# Substitutions in a minibinder against Immunity protein 10

The target is Immunity protein 10: MNLKFHANTYSAYTEDDVQILGFADDGQQPEHYLLLQRAECFDEQDRQLGMDTYYVELGGQGVAGYGGIEQLQLAPGRLTLQFSSTLDWCRGLPGLDISWDAGLASVEEVRAALGEMLLGTDTRIQLQPGPGAPQ

The starting minibinder: GLTQEEVLELVRELVQEVADGEISLEEAREEVRDIFNEVIYGGEEVDHKAVRMAYGIIYDRILEAEDEQFRDDLKEILFAAEGVYAEYIFNPR

This is the structural model for those sequences.
């Protein structure tokens, strides 16, 4: 069974050359959240420390690490992630399902932010139709 | 705020104090929150790299821990630190 939460907060911005993208169940007291970060440019220290990719933080699980998202599915108001089964920080994690109400974030803006965050990585991004769409 | 070296030093010392039984879990949670509040709110800008490196110290120790209780304590400490940073990320100043 996947981990699940409903987000009422979405943040995507760049601060001090770090890209930030996050969903949280509550913006003031986030208990369950997904937070992605990535430096816009990597220096030699980043490469030596294995920090030359995106960083993942999963609130409510007490885990964080670099890389590790194998694939994700994005639909209007929903994001599902599957994690690597071999990286130490996320080995054994179930998948994650995030939902949000329309108006919090459009699928177009989330897709663009994820595209920048994951640029050049092996993560597969799959776009899916929304629930209840004719089809 | 704290320099990168100061943050890492404080976090390493904290983890060692927990390992040695010198402080309680609640004291450690309070201390890590204090450290991260200073990193995040104590200067003109947040050093996001310092935050991620400090997390790494705690997480590497979680992976190395053989004692279940110590590992669980470190997870609570990491969670407390993550909470301070997440609060900022979702409510930037």
């Amino acid at each position: 069974m996947n981990l699940k939460f409903h987000a009422n907060t979405y943040s995507a911005y760049t601060e001090d050359d770090v890209q930030i993208l996050g969903f949280a169940d509550d913006g003031q007291q986030p208990e369950h959240y997904l937070l992605l970060q990535r430096a816009e440019c990597f220096d030699e220290q980043d490469r030596q420390l294995g920090m030359d990719t995106y960083y993942v933080e999963l609130g409510g699980q007490g885990v964080a690490g670099y890389g590790g998202i194998e694939q994700l599915q994005l639909a209007p108001g929903r994001l599902t992630l599957q994690f690597s089964s071999t990286l130490d920080w996320c080995r054994g994690l179930p998948g994650l399902d995030i939902s949000w109400d329309a108006g919090l974030a459009s699928v177009e803006e989330v897709r663009a932010a994820l595209g920048e965050m994951l640029l050049g990585t092996d993560t597969r991004i799959q776009l899916q139709p929304g629930p209840g769409a004719p089809q | 705020g704290l320099t990168q070296e100061e943050v890492l030093e404080l976090v390493r010392e904290l983890v060692q104090e927990v390992a040695d039984g010198e402080i309680s879990l609640e004291e450690a949670r309070e201390e890590v929150r204090d450290i991260f509040n200073e990193v995040i709110y104590g200067g003109e800008e947040v050093d996001h790299k310092a935050v991620r490196m400090a997390y790494g110290i705690i997480y590497d120790r979680i992976l190395e821990a053989e004692d279940e209780q110590f590992r669980d304590d470190l997870k609570e400490i990491l969670f407390a630190a993550e909470g301070v940073y997440a609060e900022y990320i979702f409510n930037p100043r």

Nothing here has been measured, and all structures and effects on binding are computed predictions.

Variant 1. Changing binder lysine 49 to glutamine and phenylalanine 90 to aspartate is predicted to be very unfavorable for binding. In the starting design, Lys49 on helix 3 forms a salt bridge with target Asp43, while Phe90 on helix 4 lies against a broad target patch including Thr9, Phe23, Ala24, Pro30 and Tyr33. The variant cannot be placed reliably. Losing the ion pair or putting a carboxylate where the ring sits could each be costly. The start remains the working design.

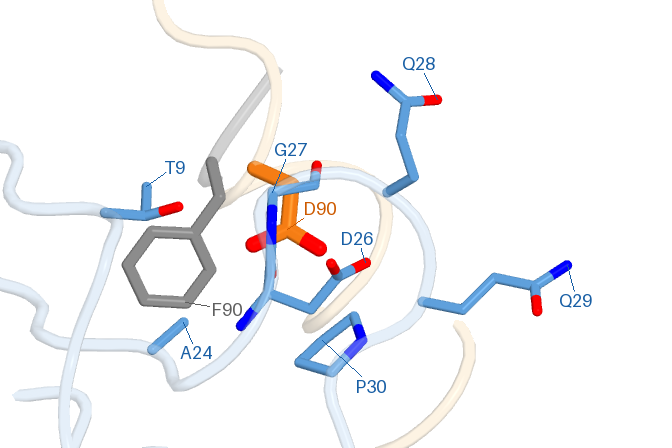
Binder phenylalanine 90 to aspartate, with the old side chain gray, the new one orange and target residues, including Thr9, Ala24 and Pro30, blue. These views use one predicted model apiece and draw its polar contacts as dashes; only those that persist from model to model count as bonds in the text.

Variant 2. For phenylalanine 90 to valine alone, the computed verdict is strongly detrimental. No dependable binding arrangement emerges. Valine is still hydrophobic, but is presumably too short to cover the target surface that the ring spans between Thr9 and Tyr33.

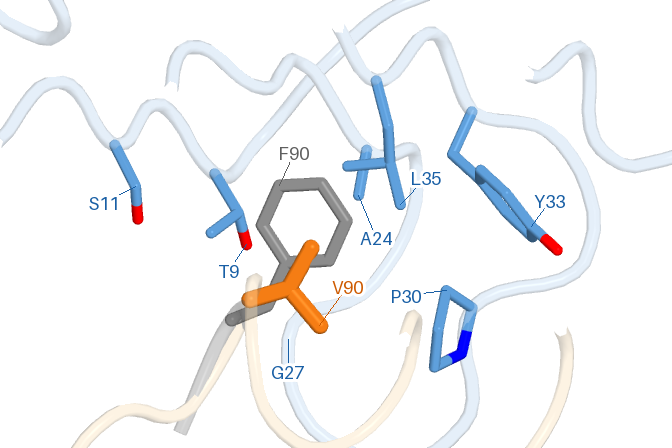
Phenylalanine 90 to valine, with target Thr9, Ala24, Pro30 and Tyr33.

Variant 3. Relative to the working design, phenylalanine 90 to glutamine is predicted to disfavor complex formation greatly. The binder's position is again uncertain. Glutamine has more reach than valine, but a flexible, polar amide is probably a poor replacement for a flat, nonpolar face.

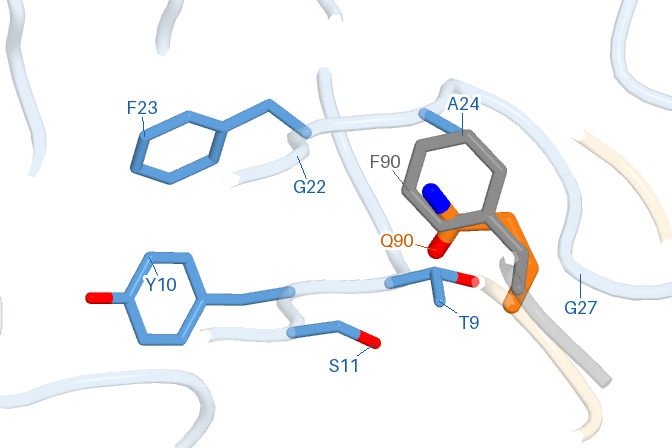
Phenylalanine 90 to glutamine, with target Thr9, Ser11, Phe23 and Ala24.

Variant 4. Arginine 52 to tyrosine with phenylalanine 90 to tyrosine seems to diminish predicted affinity sharply. Binder Arg52, on helix 3, only grazes target Val18, Gln37, Met51 and Tyr66 in the working design. With no trustworthy structure for the variant, the effect of a ring at 52 cannot be separated from that of a hydroxyl at 90.

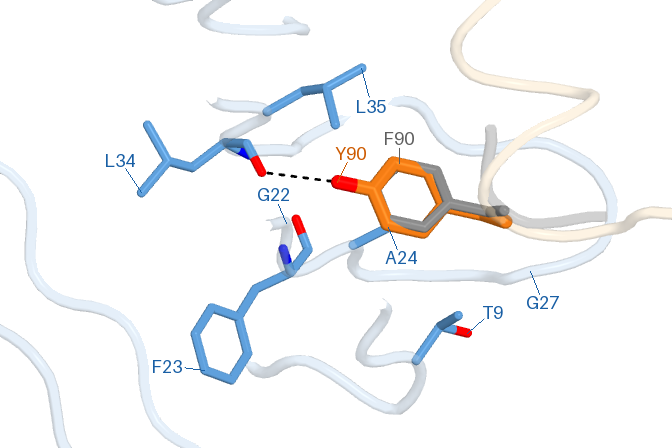
Phenylalanine 90 to tyrosine, with target Thr9, Phe23, Leu34 and Leu35.

Variant 5. The modelled effect of valine 46 to histidine with lysine 49 to serine is unfavorable for binding. Val46 sits in a binder loop, brushing target Glu15 and Asp16. The new contacts are uncertain, though a short, neutral serine cannot reproduce the salt bridge to target Asp43. Either substitution may contribute, and neither is kept.

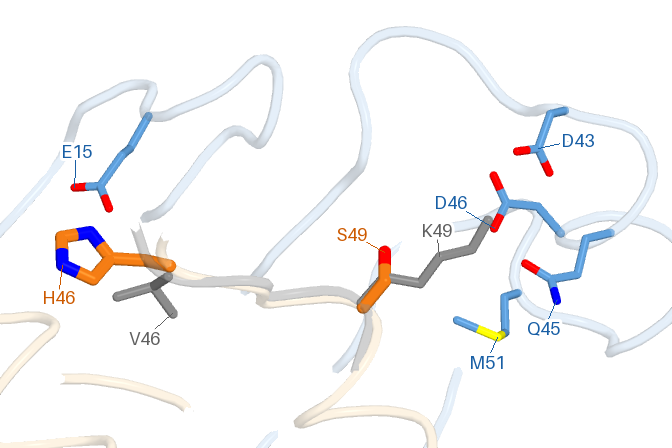
Lysine 49 to serine and valine 46 to histidine, laid onto the earlier design's pose, with target Glu15, Asp43 and Asp46.

Variant 6. Glutamate 45 to threonine with tyrosine 59 to asparagine comes out as highly beneficial in the prediction. On helix 3, Tyr59 only skims target Ala64 and Trp89, whereas Asn59 hydrogen-bonds to the Ala64 backbone. Binder Met53 and Leu78 also gain packing against target Gln45 and Gly62, respectively. Loop position 45 makes no consistent contact before or after, although removing a negative charge may help near an acidic target surface. The credit cannot be divided, and both substitutions enter the working design.

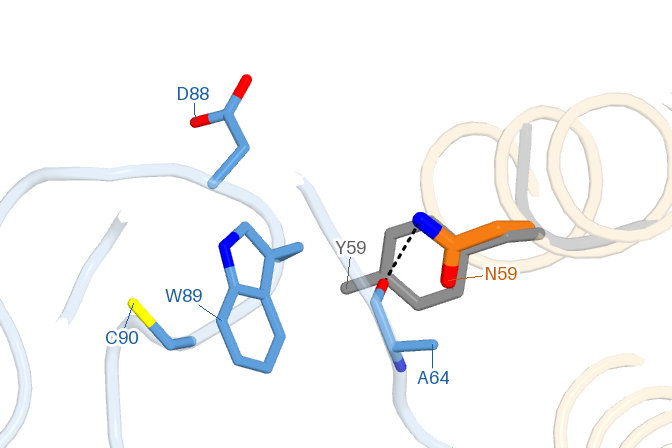
Tyrosine 59 to asparagine, with target Ala64 and Trp89.

Variant 7. Against this new working design, tyrosine 55 to leucine is predicted to favor complex formation. Binder Tyr55, on helix 3, rests on the target's own Tyr55 and Glu57, which leucine hardly reaches. Elsewhere, binder Asn91 gains a hydrogen bond to target Gln28. The thinner local contact does not explain the gain, though shedding the ring may let the helix settle better. Leu55 is carried forward.

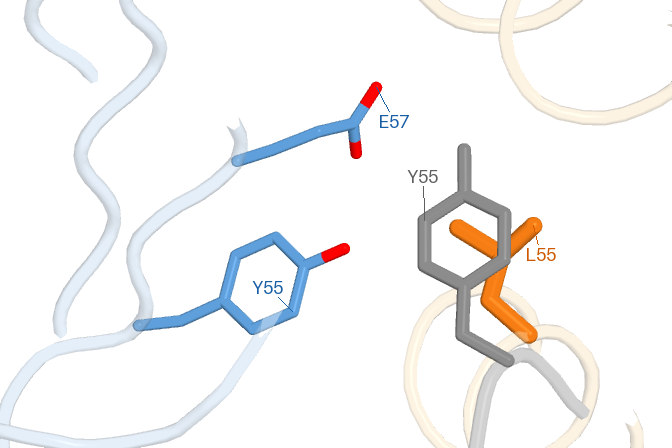
Binder tyrosine 55 to leucine, with target Tyr55 and Glu57.

Variant 8. Phenylalanine 90 to isoleucine appears to lower computed affinity. Isoleucine still meets target Thr9, Ala24 and Pro30, but gives up Ser11, Gly22, Phe23 and Tyr33. Nearby binder residues Tyr85, Ala86 and Asn91 also lose contacts, while Leu78 picks up target Val63. A branched aliphatic chain apparently fills only part of the ring's site, so Phe90 stays.

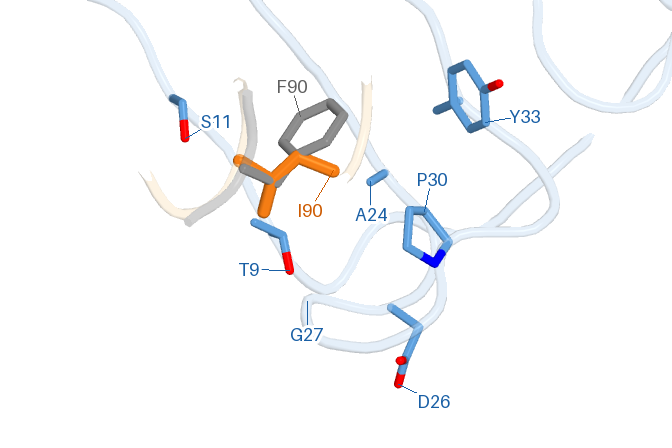
Phenylalanine 90 to isoleucine, with target Thr9, Ala24, Pro30 and Tyr33.

Variant 9. Taking arginine 52 to histidine and leucine 55 to serine has a strongly unfavorable predicted effect. In the working design, Arg52 now hydrogen-bonds to target Gln37 and Tyr66 and lies against target Tyr55, and histidine preserves all this. Ser55 loses a faint touch on target Glu57, and binder Lys49 stops packing against target Gln45. These small changes hardly account for so large a drop. The lost charge at 52 or lost hydrophobic bulk at 55 may matter.

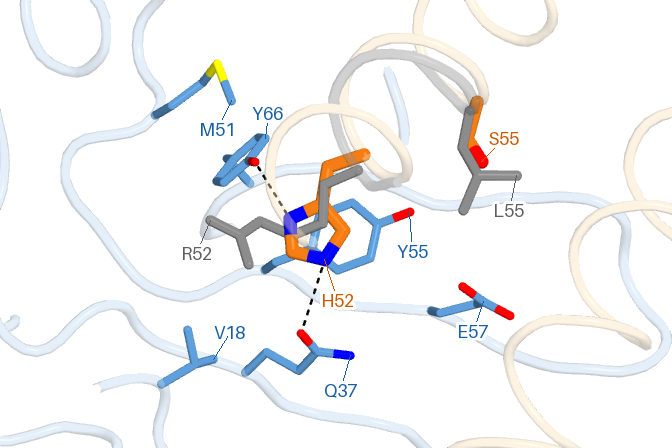
Arginine 52 to histidine and leucine 55 to serine, with target Gln37, Tyr55, Glu57 and Tyr66.

Variant 10. Proline 92 to valine is judged inconsequential for predicted binding. Pro92, in the binder's terminal loop, leans on target Tyr13, whereas valine finds no lasting contact. Binder Arg93 takes over at Tyr13 and Leu63 meets target Trp89, which may compensate. The working design is unchanged.

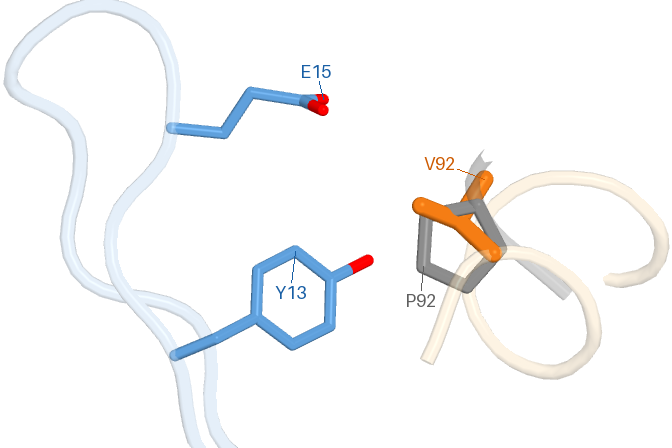
Proline 92 to valine, with target Tyr13 and Glu15.

Variant 11. Compared with the working design, arginine 52 to valine with proline 92 to glycine is expected to disfavor the complex heavily. Val52 still touches target Gln37, Tyr55 and Tyr66 but offers no side-chain hydrogen bonds, and Gly92 leaves target Tyr13. Binder Gln4, Lys49 and Met53 all lose contacts with target Gln45. Gains at binder Glu87 and Ile89 apparently cannot offset a looser helix 3 and perhaps a more mobile tail.

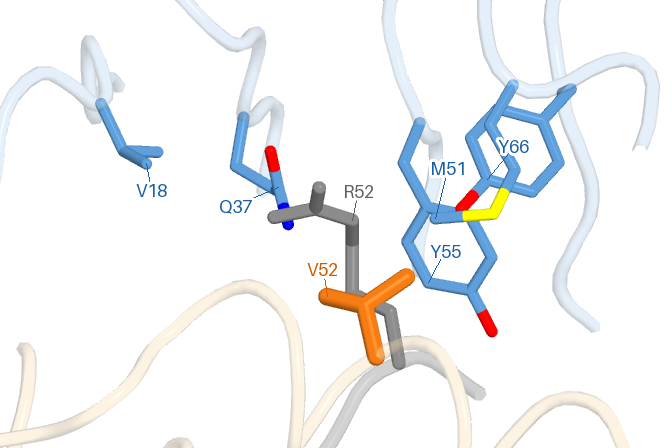
Arginine 52 to valine, with target Gln37, Tyr55 and Tyr66.

Variant 12. Histidine 48 to asparagine with arginine 52 to tyrosine seems to cut modelled affinity severely. On helix 3, Asn48 keeps histidine's hydrogen bond to target Glu15 but loses its packing against Ile20. Tyr52 lies on target Val18, Gln37 and Ala39 without arginine's hydrogen bonds. Binder Lys49 loses its links to target Asp43 and Gln45 while helix 4 gains contacts, suggesting that the binder shifts at the expense of helix 3.

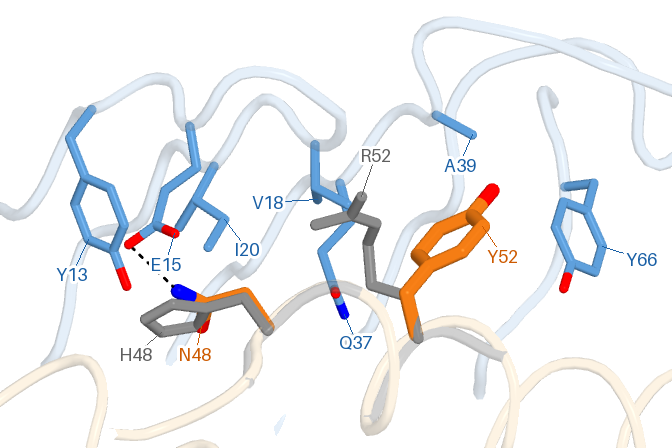
Arginine 52 to tyrosine and histidine 48 to asparagine, the old binder laid onto the new pose, with target Glu15, Val18, Gln37 and Tyr66.

Variant 13. On its own, arginine 52 to valine is computed to be unfavorable for binding. Valine retains packing against target Tyr55 and Tyr66, but the hydrogen bonds to Gln37 and Tyr66 disappear, as does the one from binder Gln4 to target Gln45. This isolates a cost at position 52 and suggests that arginine's long, charged side chain supplies something packing alone cannot.

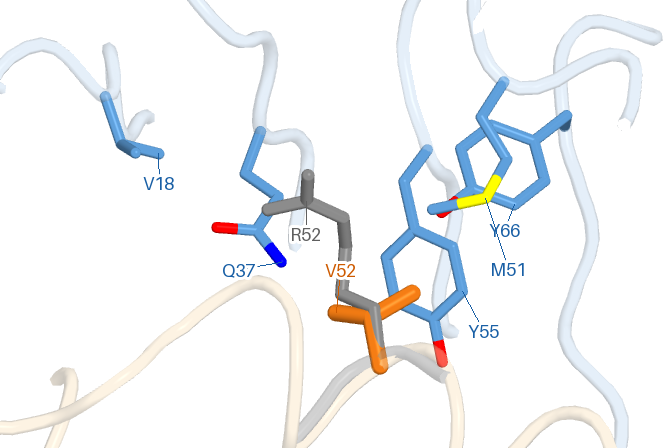
Arginine 52 to valine, with target Val18, Gln37, Tyr55 and Tyr66.

Variant 14. For threonine 45 to valine with glutamate 87 to lysine, the predicted verdict is little change. Val45 sits more closely against target Asp16 than threonine does, and position 87 on helix 4 only brushes target Gln28 and Pro30 with either charge. Binder Lys49 loses its packing against target Gln45. Both substituted positions look peripheral, and neither change is adopted.

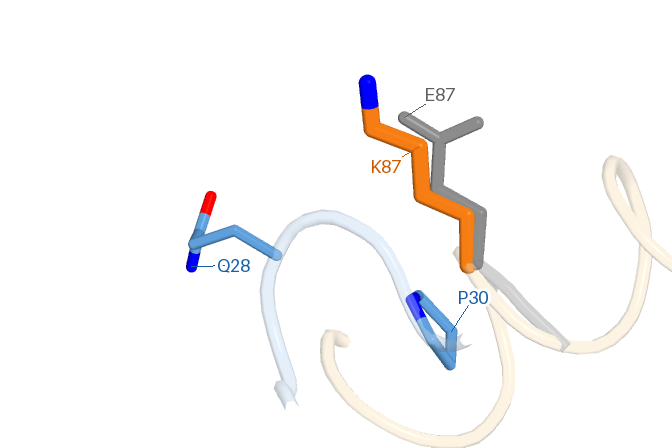
Glutamate 87 to lysine, with target Gln28 and Pro30.

Variant 15. Relative to the working design, asparagine 59 to tyrosine with phenylalanine 79 to histidine is predicted to favor the complex. The restored Tyr59 trades a hydrogen bond to the target backbone for packing along Gly62, Val63 and Ala64, a fuller contact than it has in the starting design. On helix 4, Phe79 has no stable partner at this stage, whereas His79 hydrogen-bonds to target Glu31. Binder Glu82 also stops pressing on the like-charged target Glu57. Any of these could help, and both substitutions are carried forward.

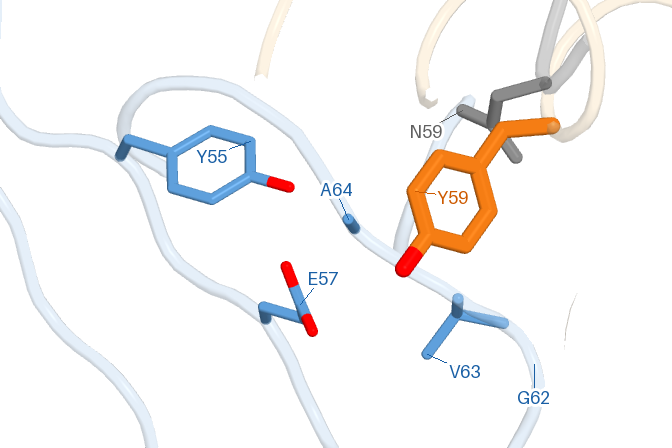
Asparagine 59 to tyrosine, with target Gly62, Val63 and Ala64.

Variant 16. Lysine 49 to leucine with phenylalanine 90 to tyrosine appears to weaken predicted affinity greatly. Lys49 pairs with target Asp43 and Asp46, hydrogen-bonds to Gln45 and rests on Met51, whereas leucine keeps only a glancing touch on Met51. Tyr90 retains most of the ring's contacts, losing target Pro30 but adding hydrogen bonds to the backbone of Phe23 and Leu34. The lost salt bridges are a plausible cause, though accommodating the hydroxyl may also carry a cost.

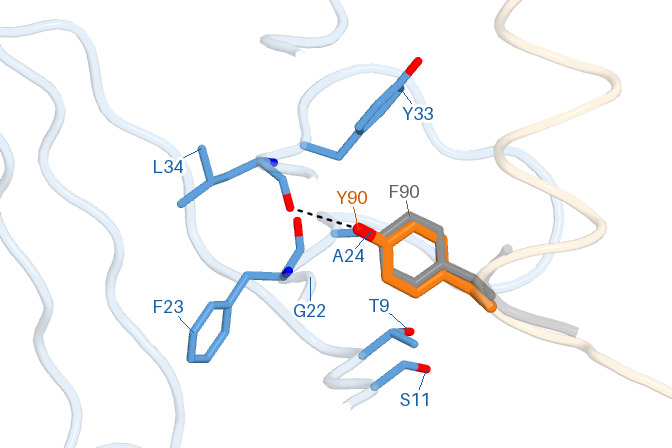
Phenylalanine 90 to tyrosine, with target Phe23, Tyr33 and Leu34.

Variant 17. The expected effect of methionine 53 to glutamate with alanine 86 to isoleucine is unfavorable for binding. On helix 3, Glu53 keeps methionine's contact with target Met51 but loses Gln45, and brings negative charge toward an acidic region. On helix 4, Ile86 adds target Leu35 to alanine's contacts with Pro30 and Tyr33. Binder Gln4 and His79 lose their hydrogen bonds to the target. Repulsion at 53 or crowding at 86 could be responsible.

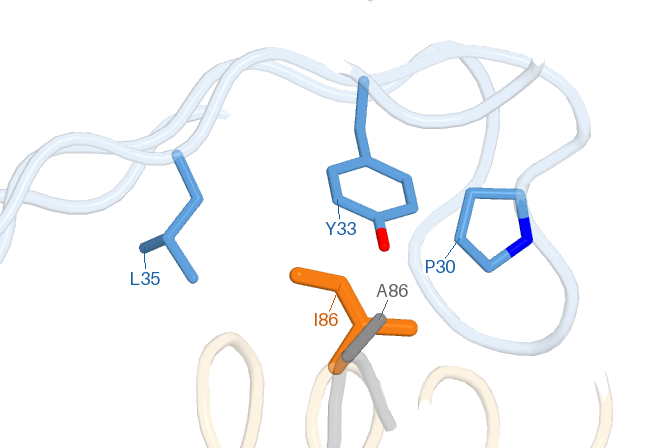
Alanine 86 to isoleucine, with target Pro30, Tyr33 and Leu35.

Variant 18. Histidine 48 to asparagine with glutamate 82 to arginine is computed to be markedly detrimental. Locally, Arg82 on helix 4 looks attractive, replacing a like-charge approach to target Glu57 with a salt bridge and hydrogen-bonding to the Gly62 backbone. However, Asn48 loses histidine's hydrogen bond to target Glu15 and its packing against Val18, and binder Tyr59 comes away from target Gly62 and Val63. Arginine may compete with Tyr59 for space, or the loss at 48 may dominate.

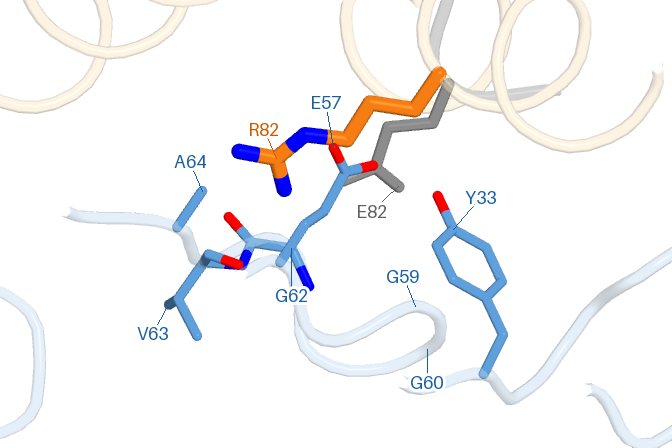
Glutamate 82 to arginine, with target Glu57, Gly62 and Val63.

Variant 19. Against the working design, histidine 79 to phenylalanine is predicted to leave complex formation essentially unaffected. The hydrogen bond to target Glu31 gives way to packing against Gly60 and Gly62, and binder Glu82 again presses on target Glu57. Since undoing this half of variant 15 matters little, that gain probably comes mostly from Tyr59. His79 is retained.

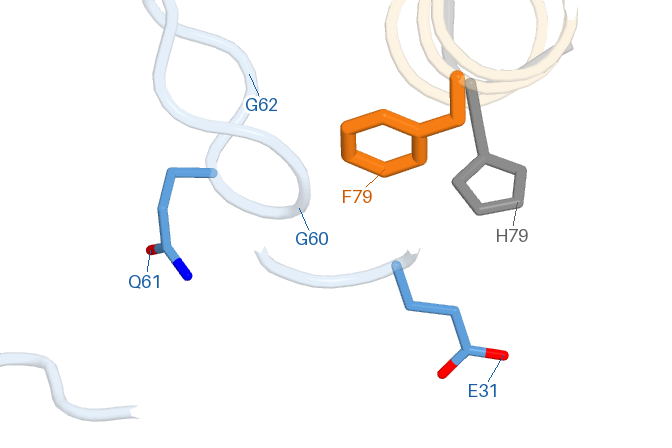
Histidine 79 to phenylalanine, with target Glu31, Gly60 and Gly62.

The best design overall is variant 15, which is predicted to bind far better than the start and has a confidently modelled interface. Its net substitutions are glutamate 45 to threonine, tyrosine 55 to leucine and phenylalanine 79 to histidine.

Its sequence: GLTQEEVLELVRELVQEVADGEISLEEAREEVRDIFNEVIYGGETVDHKAVRMALGIIYDRILEAEDEQFRDDLKEILHAAEGVYAEYIFNPR

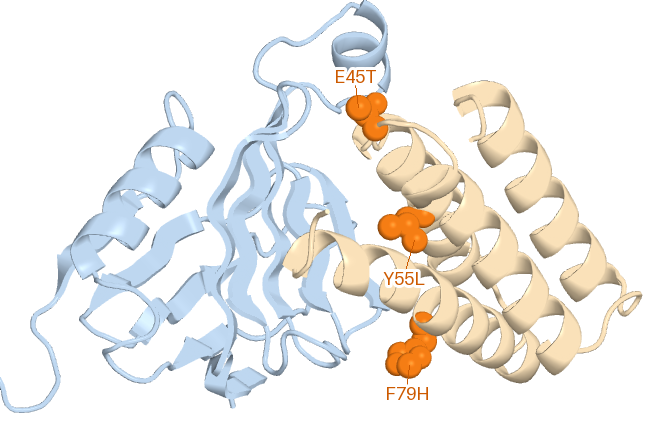
The whole final complex, with the target pale blue, the binder pale orange and side chains that differ from the start as orange spheres.

Against this target, the predictions most clearly favor phenylalanine at binder position 90, spread over the target patch around Thr9, Phe23, Pro30 and Tyr33. Valine, isoleucine and glutamine each do worse, while aspartate and tyrosine appear only in poorly ranked pairs. Binder Tyr85, Ala86 and Ile89 extend this packing across target Ile20, Tyr33 and Leu35.

On helix 3, the predictions favor long, positive side chains and hydrogen-bond donors. Binder Arg52 reaches target Gln37 and Tyr66, Lys49 meets target Asp43, Gln45 and Asp46, and His48 engages target Glu15. Of these, only Arg52 is tested alone, but every variant that replaces any of them does worse. Further along, leucine is preferred to tyrosine at 55, and with that leucine present, tyrosine seems preferable to asparagine at 59.

Binder positions 79, 87 and 92 look more tolerant. A small, neutral residue appears to suit 45, where the final threonine hydrogen-bonds to target Asp16, although its contribution is never isolated. Above all, the predictions argue against replacing the ring at 90 or stripping the polar contacts from helix 3, even when new contacts appear elsewhere.